# Fitting an antibody Fv to a four-helix bundle

A tyrosine on one helix of the target, a four-helix bundle protein from Flavobacteriales, sits where the heavy (VH) and light (VL) domains of an antibody Fv meet. Around it lie hydrophobic patches and charged side chains. All structures and binding effects here are a computer model's best guesses, not measurements.

Target, possibly one domain of the protein: MKTNIPNSLRYPPIYLKAMEILQLSRHAAYTFVDDLCGLQSDGKEHPGIYFTGDMVQQSVSLGPEILKAEGQTFSEDKRHYAHRVRRLTKLLVATCERIEHSPVQSKDFLQMLKKELKLFKKLQRTWLLTL

Starting Fv: VH: QVQLQESGPGLVKPSQTLSLTCTVSGGSISNFALTWSWIRQPPGKGLEWIGVIEPGGFTSYSPSLKSRVSISWDTSKNQFSLKLSSVTPADTAVYYCAREDILLPLIGPVYWGQGTMVTVSS VL: QSALTQPPSVSGTPGQSVTISCAGANNKGNSSNLVSWYQQLPGTAPKLMIYKASKRLSGIPDRFSGSKSGNTASLTISGLQAEDEADYYCASLNKKMQWVFGTGTKLTVL

Backbone model:
């Protein structure tokens, strides 16, 4: 017998938070790229463009790595992929800090993203205890 | 090479629901670095962005169509779909599906299907 | 939501330059620097040419150039050729992460 299962019951809370982080990253990226996409006086793009790319790439990876951890049979293997999620989270926080020092007009989505990353770290600690 | 192909009925009666499917080949719709969109073009007129489905199943729709449009995907078939309810002759257009790459941010849809003509008529 | 305003048509002779403008429909103009340009040949899907207002996609001839000044983006085609005859659309990414297309410009090569 097939049943319809709500998305909130199909996916762990940390995965749903990772998808929210990705969406915030994309909105923050819009803000930074739009602000920084002109050329500097030396004819080069602002380095903040590259940090913006890193932010989105790191955010894109969170969900798949969580699913890899969830898909393992043994706790040691689950812990291996969970460690990769923790490393990505640290990289993403560091990238947000680099962007925060860039000359962008609005940091609203960046501050929202940083807040959600704090919540993600709390979910991550709880998630690790269940593995 | 990624290819997109629209499919669905070419004729839809007013007040019915227009339903189109985009089949993706040469790439995976499950790729978290990609978004999938629908755009339409009435005959002799310009392009109109309809909406997008993003990683995680999040959707965004043009305000003018938001109350009538739904975009969904079926990852097992490597397809995404458009439903537009309560159609009128004003919804007659060529409908395109398209792909945008998040990792090459904010350049717009790059890969487009050939388009499929949908006529709304009694 | 209003389309970006483009002239309905422009024309030129081979070898000349033409410029197509793209402005927002409201009195604030096109405020986004994230502007793309598409070429649509008859009976085909649009083809992306320019992104971020001025960057050419790989394989696009350098006679196609984009710029933005204030609230108006521009596509300039220098050294006009017969194969450039097409419809041209600008598109801008708004703050809601939604693409808004321009009204389109038919380029005729005389």
């Amino acid at each position: 017998m097939k049943t319809n299962i709500p998305n909130s019951l199909r996916y762990p809370p940390i995965y749903l938070k990772a998808m929210e982080i990705l969406q915030l990253s994309r909105h923050a990226a819009y803000t930074f790229v739009d602000d920084l996409c002109g050329l500097q006086s030396d004819g080069k793009e602002h380095p903040g463009i590259y940090f913006t790319g890193d932010m989105v790439q790191q955010s894109v990876s969170l969900g798949p790595e969580i699913l890899k951890a969830e898909g393992q049979t043994f706790s040691e293997d689950k812990r291996h992929y969970a460690h990769r999620v923790r490393r990505l989270t640290k990289l993403l926080v560091a990238t947000c800090e680099r962007i925060e020092h860039s000359p962008v007009q609005s940091k609203d989505f960046l501050q929202m993203l940083k807040k959600e990353l704090k919540l993600f770290k709390k979910l991550q600690r709880t998630w690790l205890l269940t593995l | 090479q990624v290819q997109l192909q629209e499919s669905g009925p070419g004729l839809v009666k007013p007040s019915q629901t227009l339903s189109l499917t985009c089949t993706v080949s040469g790439g995976s719709i499950s790729n978290f670095a990609l978004t999938w969109s629908w755009i339409r073009q009435p005959p002799g007129k310009g392009l109109e962005w309809i909406g997008v489905i993003e990683p995680g199943g999040f959707t965004s729709y043009s305000p003018s169509l938001k109350s009538r449009v739904s975009i969904s995907w079926d990852t097992s078939k490597n397809q995404f779909s458009l439903k537009l309810s309560s159609v009128t002759p004003a919804d007659t257009a060529v409908y395109y599906c398209a792909r945008e790459d998040i990792l090459l941010p904010l350049i717009g849809p790059v890969y487009w299907g050939q388009g499929t003509m949908v006529t709304v008529s009694s | 939501q209003s389309a970006l305003t483009q002239p309905p048509s422009v024309s030129g002779t081979p070898g000349q330059s033409v410029t197509i403008s793209c402005a927002g429909a409201n009195n604030k103009g096109n405020s986004s620097n994230l502007v793309s340009w598409y070429q649509q040949l008859p009976g085909t899907a649009p083809k992306l040419m320019i992104y971020k207002a001025s960057k050419r996609l790989s394989g696009i001839p350098d006679r196609f150039s984009g710029s933005k000044s204030g609230n108006t983006a521009s596509l300039t085609i220098s050294g006009l050729q017969a194969e450039d005859e097409a419809d041209y659309y600008c598109a801008s990414l708004n703050k809601k992460m939604q693409w808004v297309f321009g009204t389109g410009t038919k380029l005729t090569v005389l």

Numbering runs sequentially along each chain rather than following an antibody scheme. Each candidate makes one replacement in the working design, the best so far, and is compared with it.

## 1. VH p.Phe58Tyr

VH Phe58, in CDR-H2, packs against target Met19 and Gln23. What does adding a hydroxyl to its ring do?

Prediction: The replacement is very harmful and is dropped. The model finds no reliable way to dock the candidate. The hydroxyl may crowd the helix or be buried without a partner.

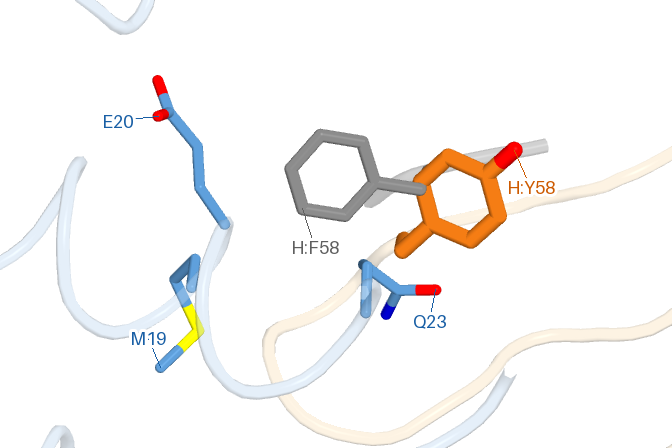
VH p.Phe58Tyr beside target Met19, Glu20 and Gln23, with the old side chain gray, the new one orange and the target's residues blue. Dashes in these pictures mark polar contacts in a single prediction; only those that persist from model to model count as bonds in the text.

## 2. VL p.Lys95Met

VL Lys95, in CDR-L3, rests against target Tyr30 and hydrogen-bonds to it through the backbone. How does uncharged methionine compare?

Prediction: The modelled interaction gets much weaker, so lysine stays. No trustworthy complex emerges. Methionine could in principle make both contacts, so they do not explain the loss.

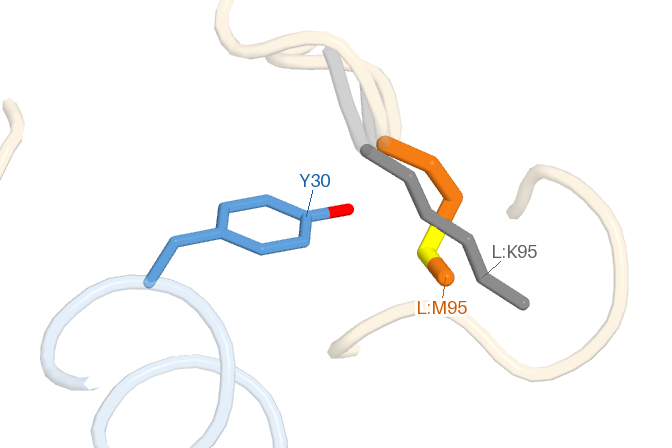
VL p.Lys95Met with target Tyr30.

## 3. VH p.Glu54Lys

VH Glu54, in CDR-H2, forms a salt bridge with target Arg26 and a hydrogen bond with target Gln23. What follows from reversing its charge?

Prediction: This is predicted to be very harmful, and glutamate is kept. The candidate has no dependable binding position, probably because lysine turns attraction to the arginine into repulsion.

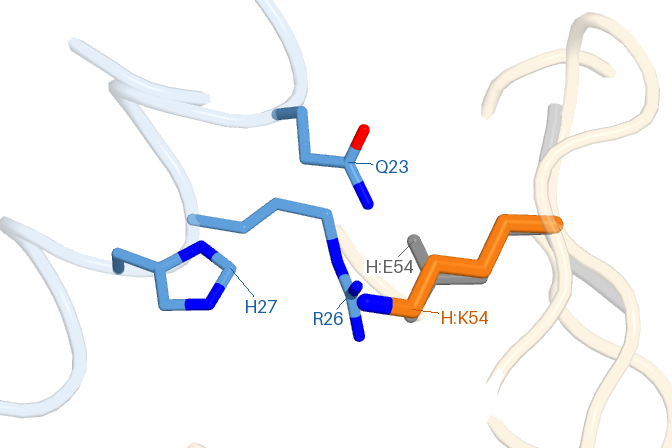
VH p.Glu54Lys near target Gln23, Arg26 and His27.

## 4. VH p.Ala33Val

VH Ala33, in CDR-H1, only grazes target Val60. What happens with a larger hydrophobic side chain?

Prediction: A large weakening of the modelled interaction rules it out. The Fv cannot be placed with confidence. Valine branches next to the backbone and may disturb the loop, though one faint contact offers little evidence.

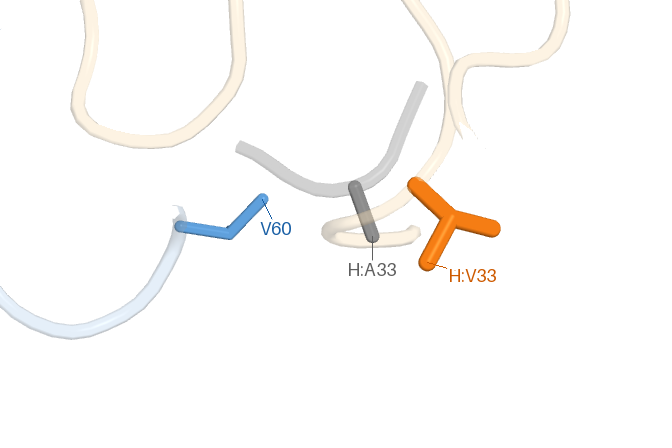
VH p.Ala33Val with target Val60.

## 5. VL p.Met97Leu

VL Met97, in CDR-L3, lies against target Arg26, His27 and Tyr30. How does leucine fare there?

Prediction: The replacement is helpful and enters the working design. Leucine packs on the same residues, while VL Ser31 and Asn33 gain hydrogen bonds to target Asp34. Being less flexible than methionine, it may fill the space at a lower cost in lost motion and help seat VL.

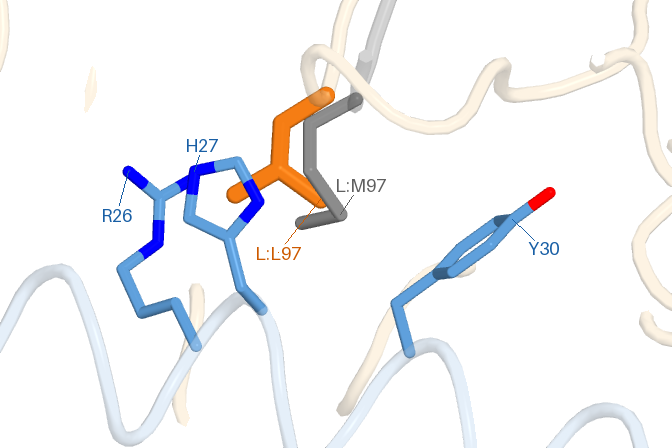
VL p.Met97Leu among target Arg26, His27 and Tyr30.

## 6. VH p.Phe32His

VH Phe32, in CDR-H1, packs on target Tyr15, Met19, Pro64 and Leu67. What is the effect of a smaller, polar ring?

Prediction: The modelled interaction gets stronger, and histidine is carried forward. It hydrogen-bonds to target Tyr15 and still packs on Met19 and Pro64, though no longer on Leu67. The new bond plausibly outweighs the lost packing.

Across the interface, VL Ser32 gains a hydrogen bond to target Asp34 as VL Ser31 and Asn33 lose theirs. VL Lys95 stops packing on target Tyr30.

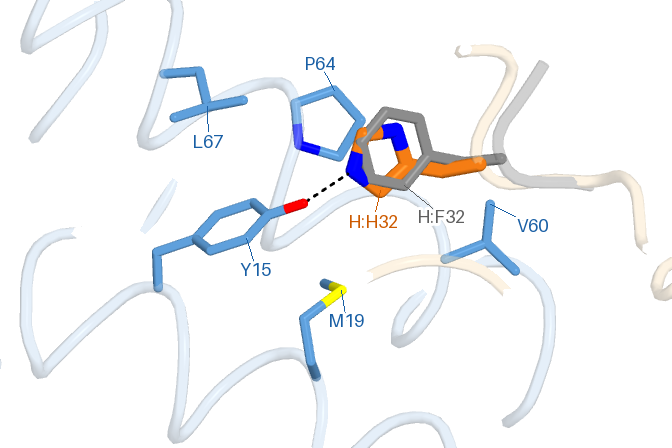
VH p.Phe32His among target Tyr15, Met19, Val60, Pro64 and Leu67.

## 7. VL p.Asn33His

VL Asn33, in CDR-L1, now packs against target Cys37. What does histidine do in its place?

Prediction: The change is harmless but brings no clear gain, so asparagine remains. Histidine packs on target Cys37 and Gly38 and makes a backbone hydrogen bond to Asp34. VL Lys55 gains a salt bridge with target Glu45, and VL Lys95 returns to target Tyr30. Added contacts evidently need not improve the predicted binding.

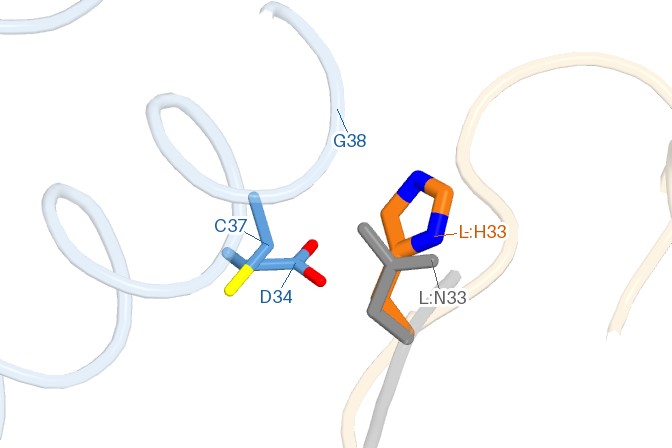
VL p.Asn33His beside target Asp34, Cys37 and Gly38.

## 8. VL p.Asn94Asp

VL Asn94, in CDR-L3, just brushes target Tyr30. How is a negative charge of similar shape received?

Prediction: It is predicted to be harmful and is set aside. Aspartate touches the tyrosine just as lightly, and VL Lys95 regains its packing there. These contacts leave the decline unexplained; the charge may unsettle the loop.

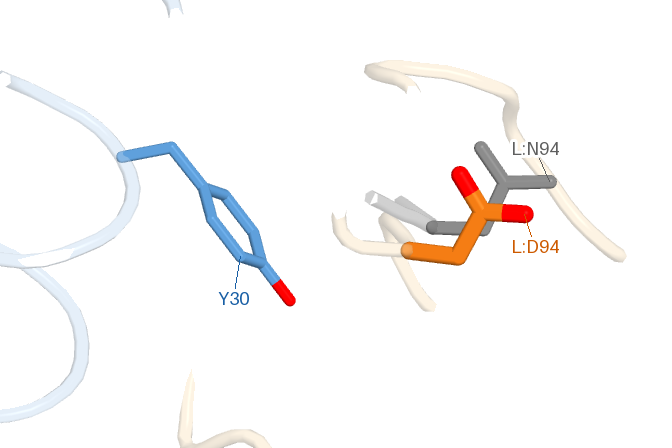
VL p.Asn94Asp with target Tyr30.

## 9. VH p.Thr35Tyr

VH Thr35, in CDR-H1, makes slight contact with target Arg26. What comes of putting an aromatic ring here?

Prediction: The modelled interaction becomes far weaker, and threonine stays. No convincing docked structure is found. Tyrosine can stack with arginine, but here it probably lacks room.

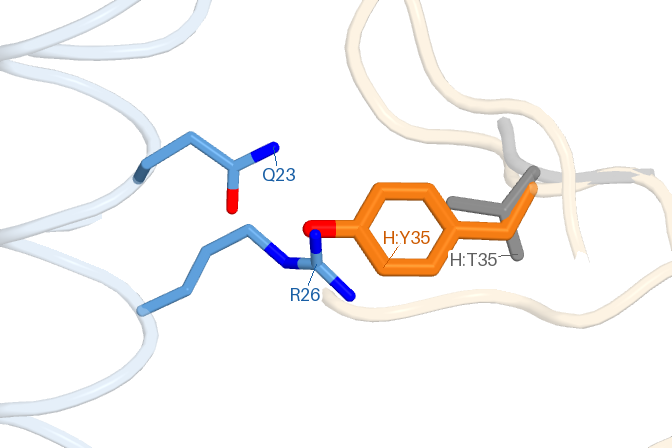
VH p.Thr35Tyr near target Gln23 and Arg26.

## 10. VH p.Leu103Val

VH Leu103, in CDR-H3, packs against target Val56 and Gln57. What does shortening it do?

Prediction: Valine is harmful, so the working design keeps leucine. The new side chain only skims target Val56, Gln57 and Val60, which suggests that reach matters. New packing of VH Ile102 on target Leu22 and of VL Lys95 on target Tyr30 does not compensate.

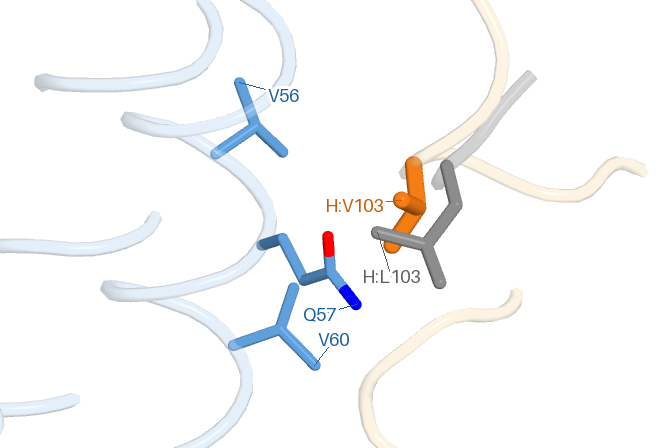
VH p.Leu103Val facing target Val56, Gln57 and Val60.

## 11. VH p.Pro55Val

VH Pro55, in CDR-H2, sits against target Leu22. How does valine, similar in size, compare?

Prediction: The candidate is discarded because the modelled interaction gets much weaker. Its placement on the target is uncertain. Proline's ring restrains the backbone and may hold this loop in shape, a job that hydrophobic bulk alone cannot do.

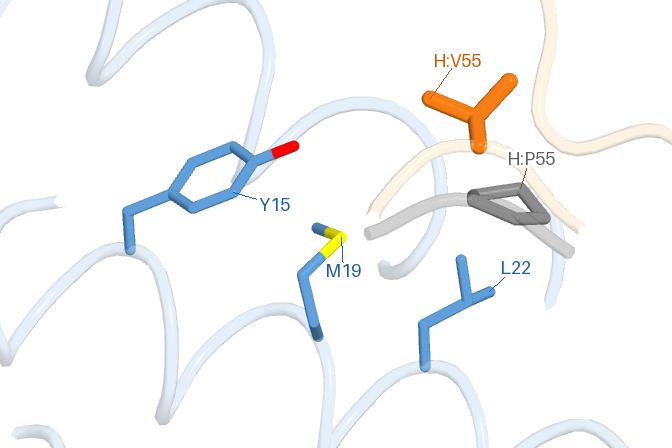
VH p.Pro55Val near target Tyr15, Met19 and Leu22.

## 12. VH p.Pro105Leu

VH Pro105, in CDR-H3, has no consistent contact with the target. What happens when it becomes leucine?

Prediction: The replacement is predicted to be helpful and joins the working design. Leucine packs on target Val33, Gly53 and Val56. Glycine's lack of a side chain probably leaves a hollow between the valines, which leucine can reach and fill. Elsewhere, VL Lys52, Lys55 and Lys95 gain packing on target Cys37, Glu45 and Tyr30, respectively.

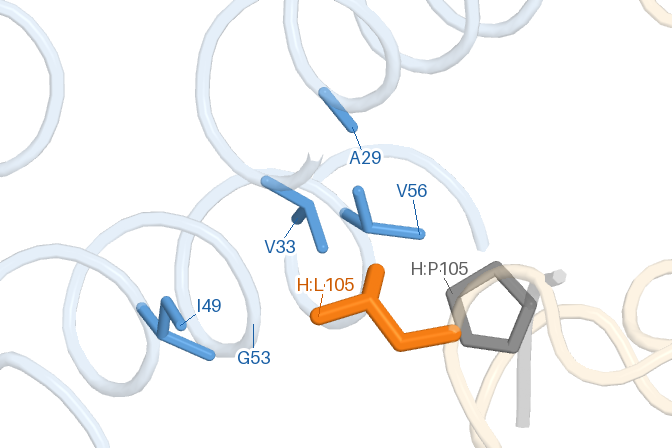
VH p.Pro105Leu among target Ala29, Val33, Ile49, Gly53 and Val56.

## 13. VH p.Thr35Tyr

VH Thr35 still only grazes target Arg26. How does tyrosine fare now that VH Leu105 is present?

Prediction: Once again it is very harmful and is not adopted. The model cannot settle on a complex, consistent with crowding that the CDR-H3 replacement does not relieve.

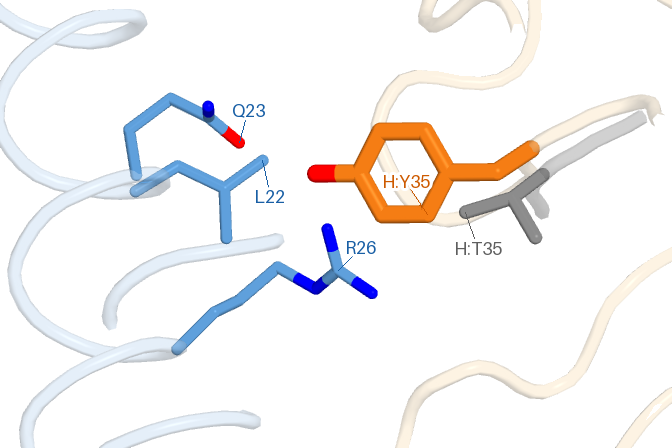
VH p.Thr35Tyr near target Leu22, Gln23 and Arg26.

## 14. VL p.Asn30Thr

VL Asn30, in CDR-L1, makes no lasting contact with the target. What does threonine change?

Prediction: The modelled interaction stays about as strong, and the working design is unchanged. Threonine just reaches target Tyr30, probably too lightly to matter.

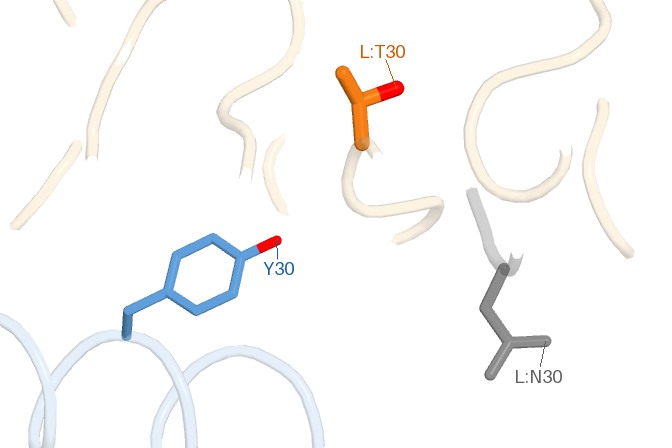
VL p.Asn30Thr with target Tyr30.

## 15. VH p.Pro55Ala

VH Pro55 continues to pack on target Leu22. What is the effect of the smaller alanine?

Prediction: Alanine is very harmful, and proline is retained. Packing on target Leu22 gives way to a faint touch on Met19. VH Leu105 also loses its packing on target Gly53, as does VL Lys55 on target Glu45. Since both valine and alanine do badly, the ring's particular shape or rigidity probably matters.

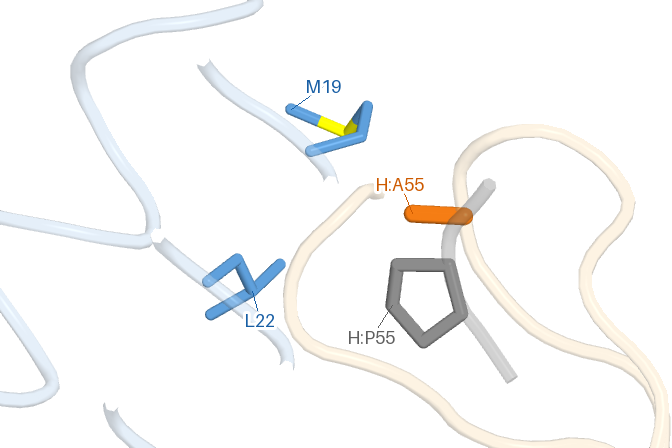
VH p.Pro55Ala near target Met19 and Leu22.

## What this target wants

The best design combines VL p.Met97Leu, VH p.Phe32His and VH p.Pro105Leu. Its interface is modelled with confidence, and its predicted interaction is far stronger than that of the starting Fv.

Final Fv: VH: QVQLQESGPGLVKPSQTLSLTCTVSGGSISNHALTWSWIRQPPGKGLEWIGVIEPGGFTSYSPSLKSRVSISWDTSKNQFSLKLSSVTPADTAVYYCAREDILLLLIGPVYWGQGTMVTVSS VL: QSALTQPPSVSGTPGQSVTISCAGANNKGNSSNLVSWYQQLPGTAPKLMIYKASKRLSGIPDRFSGSKSGNTASLTISGLQAEDEADYYCASLNKKLQWVFGTGTKLTVL

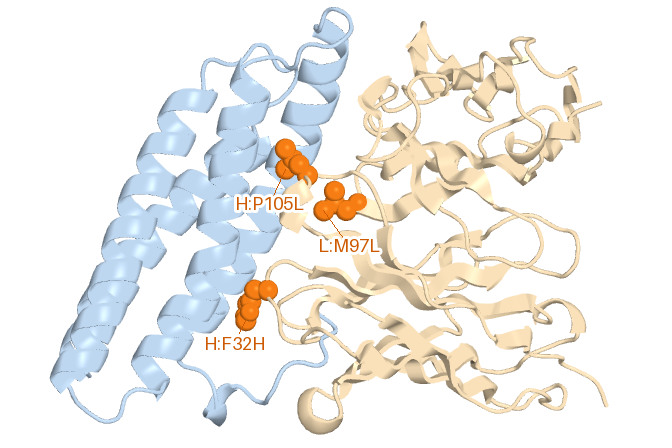
The whole final complex, with the target pale blue, the Fv pale orange and the side chains that differ from the start as orange spheres.

The predictions favor hydrophobic side chains with enough reach: VH Leu103 against target Gln57 and Val60, and VH Leu105 against target Val33, Gly53 and Val56. At VL 97 they prefer leucine to methionine for packing on target Arg26, His27 and Tyr30. That tyrosine is also enclosed by VH Leu106 and VL Leu34 and Leu93, all untested, and by VL Lys95, which is best left as lysine.

They favor polar groups that have a partner: VH His32 for target Tyr15, and acidic VH Glu54 for target Arg26 and Gln23. CDR-L1 supplies hydrogen bonds to target Asp34 and tolerates some variation at VL 30 and 33. In CDR-H2, the preferred residues are VH Pro55 against target Leu22 and VH Phe58 against target Met19 and Gln23.

The predictions argue against extra bulk at VH 33 or 35, a positive charge at VH 54, loss of the ring at VH 55, a hydroxyl at VH 58, a shorter side chain at VH 103 and aspartate at VL 94.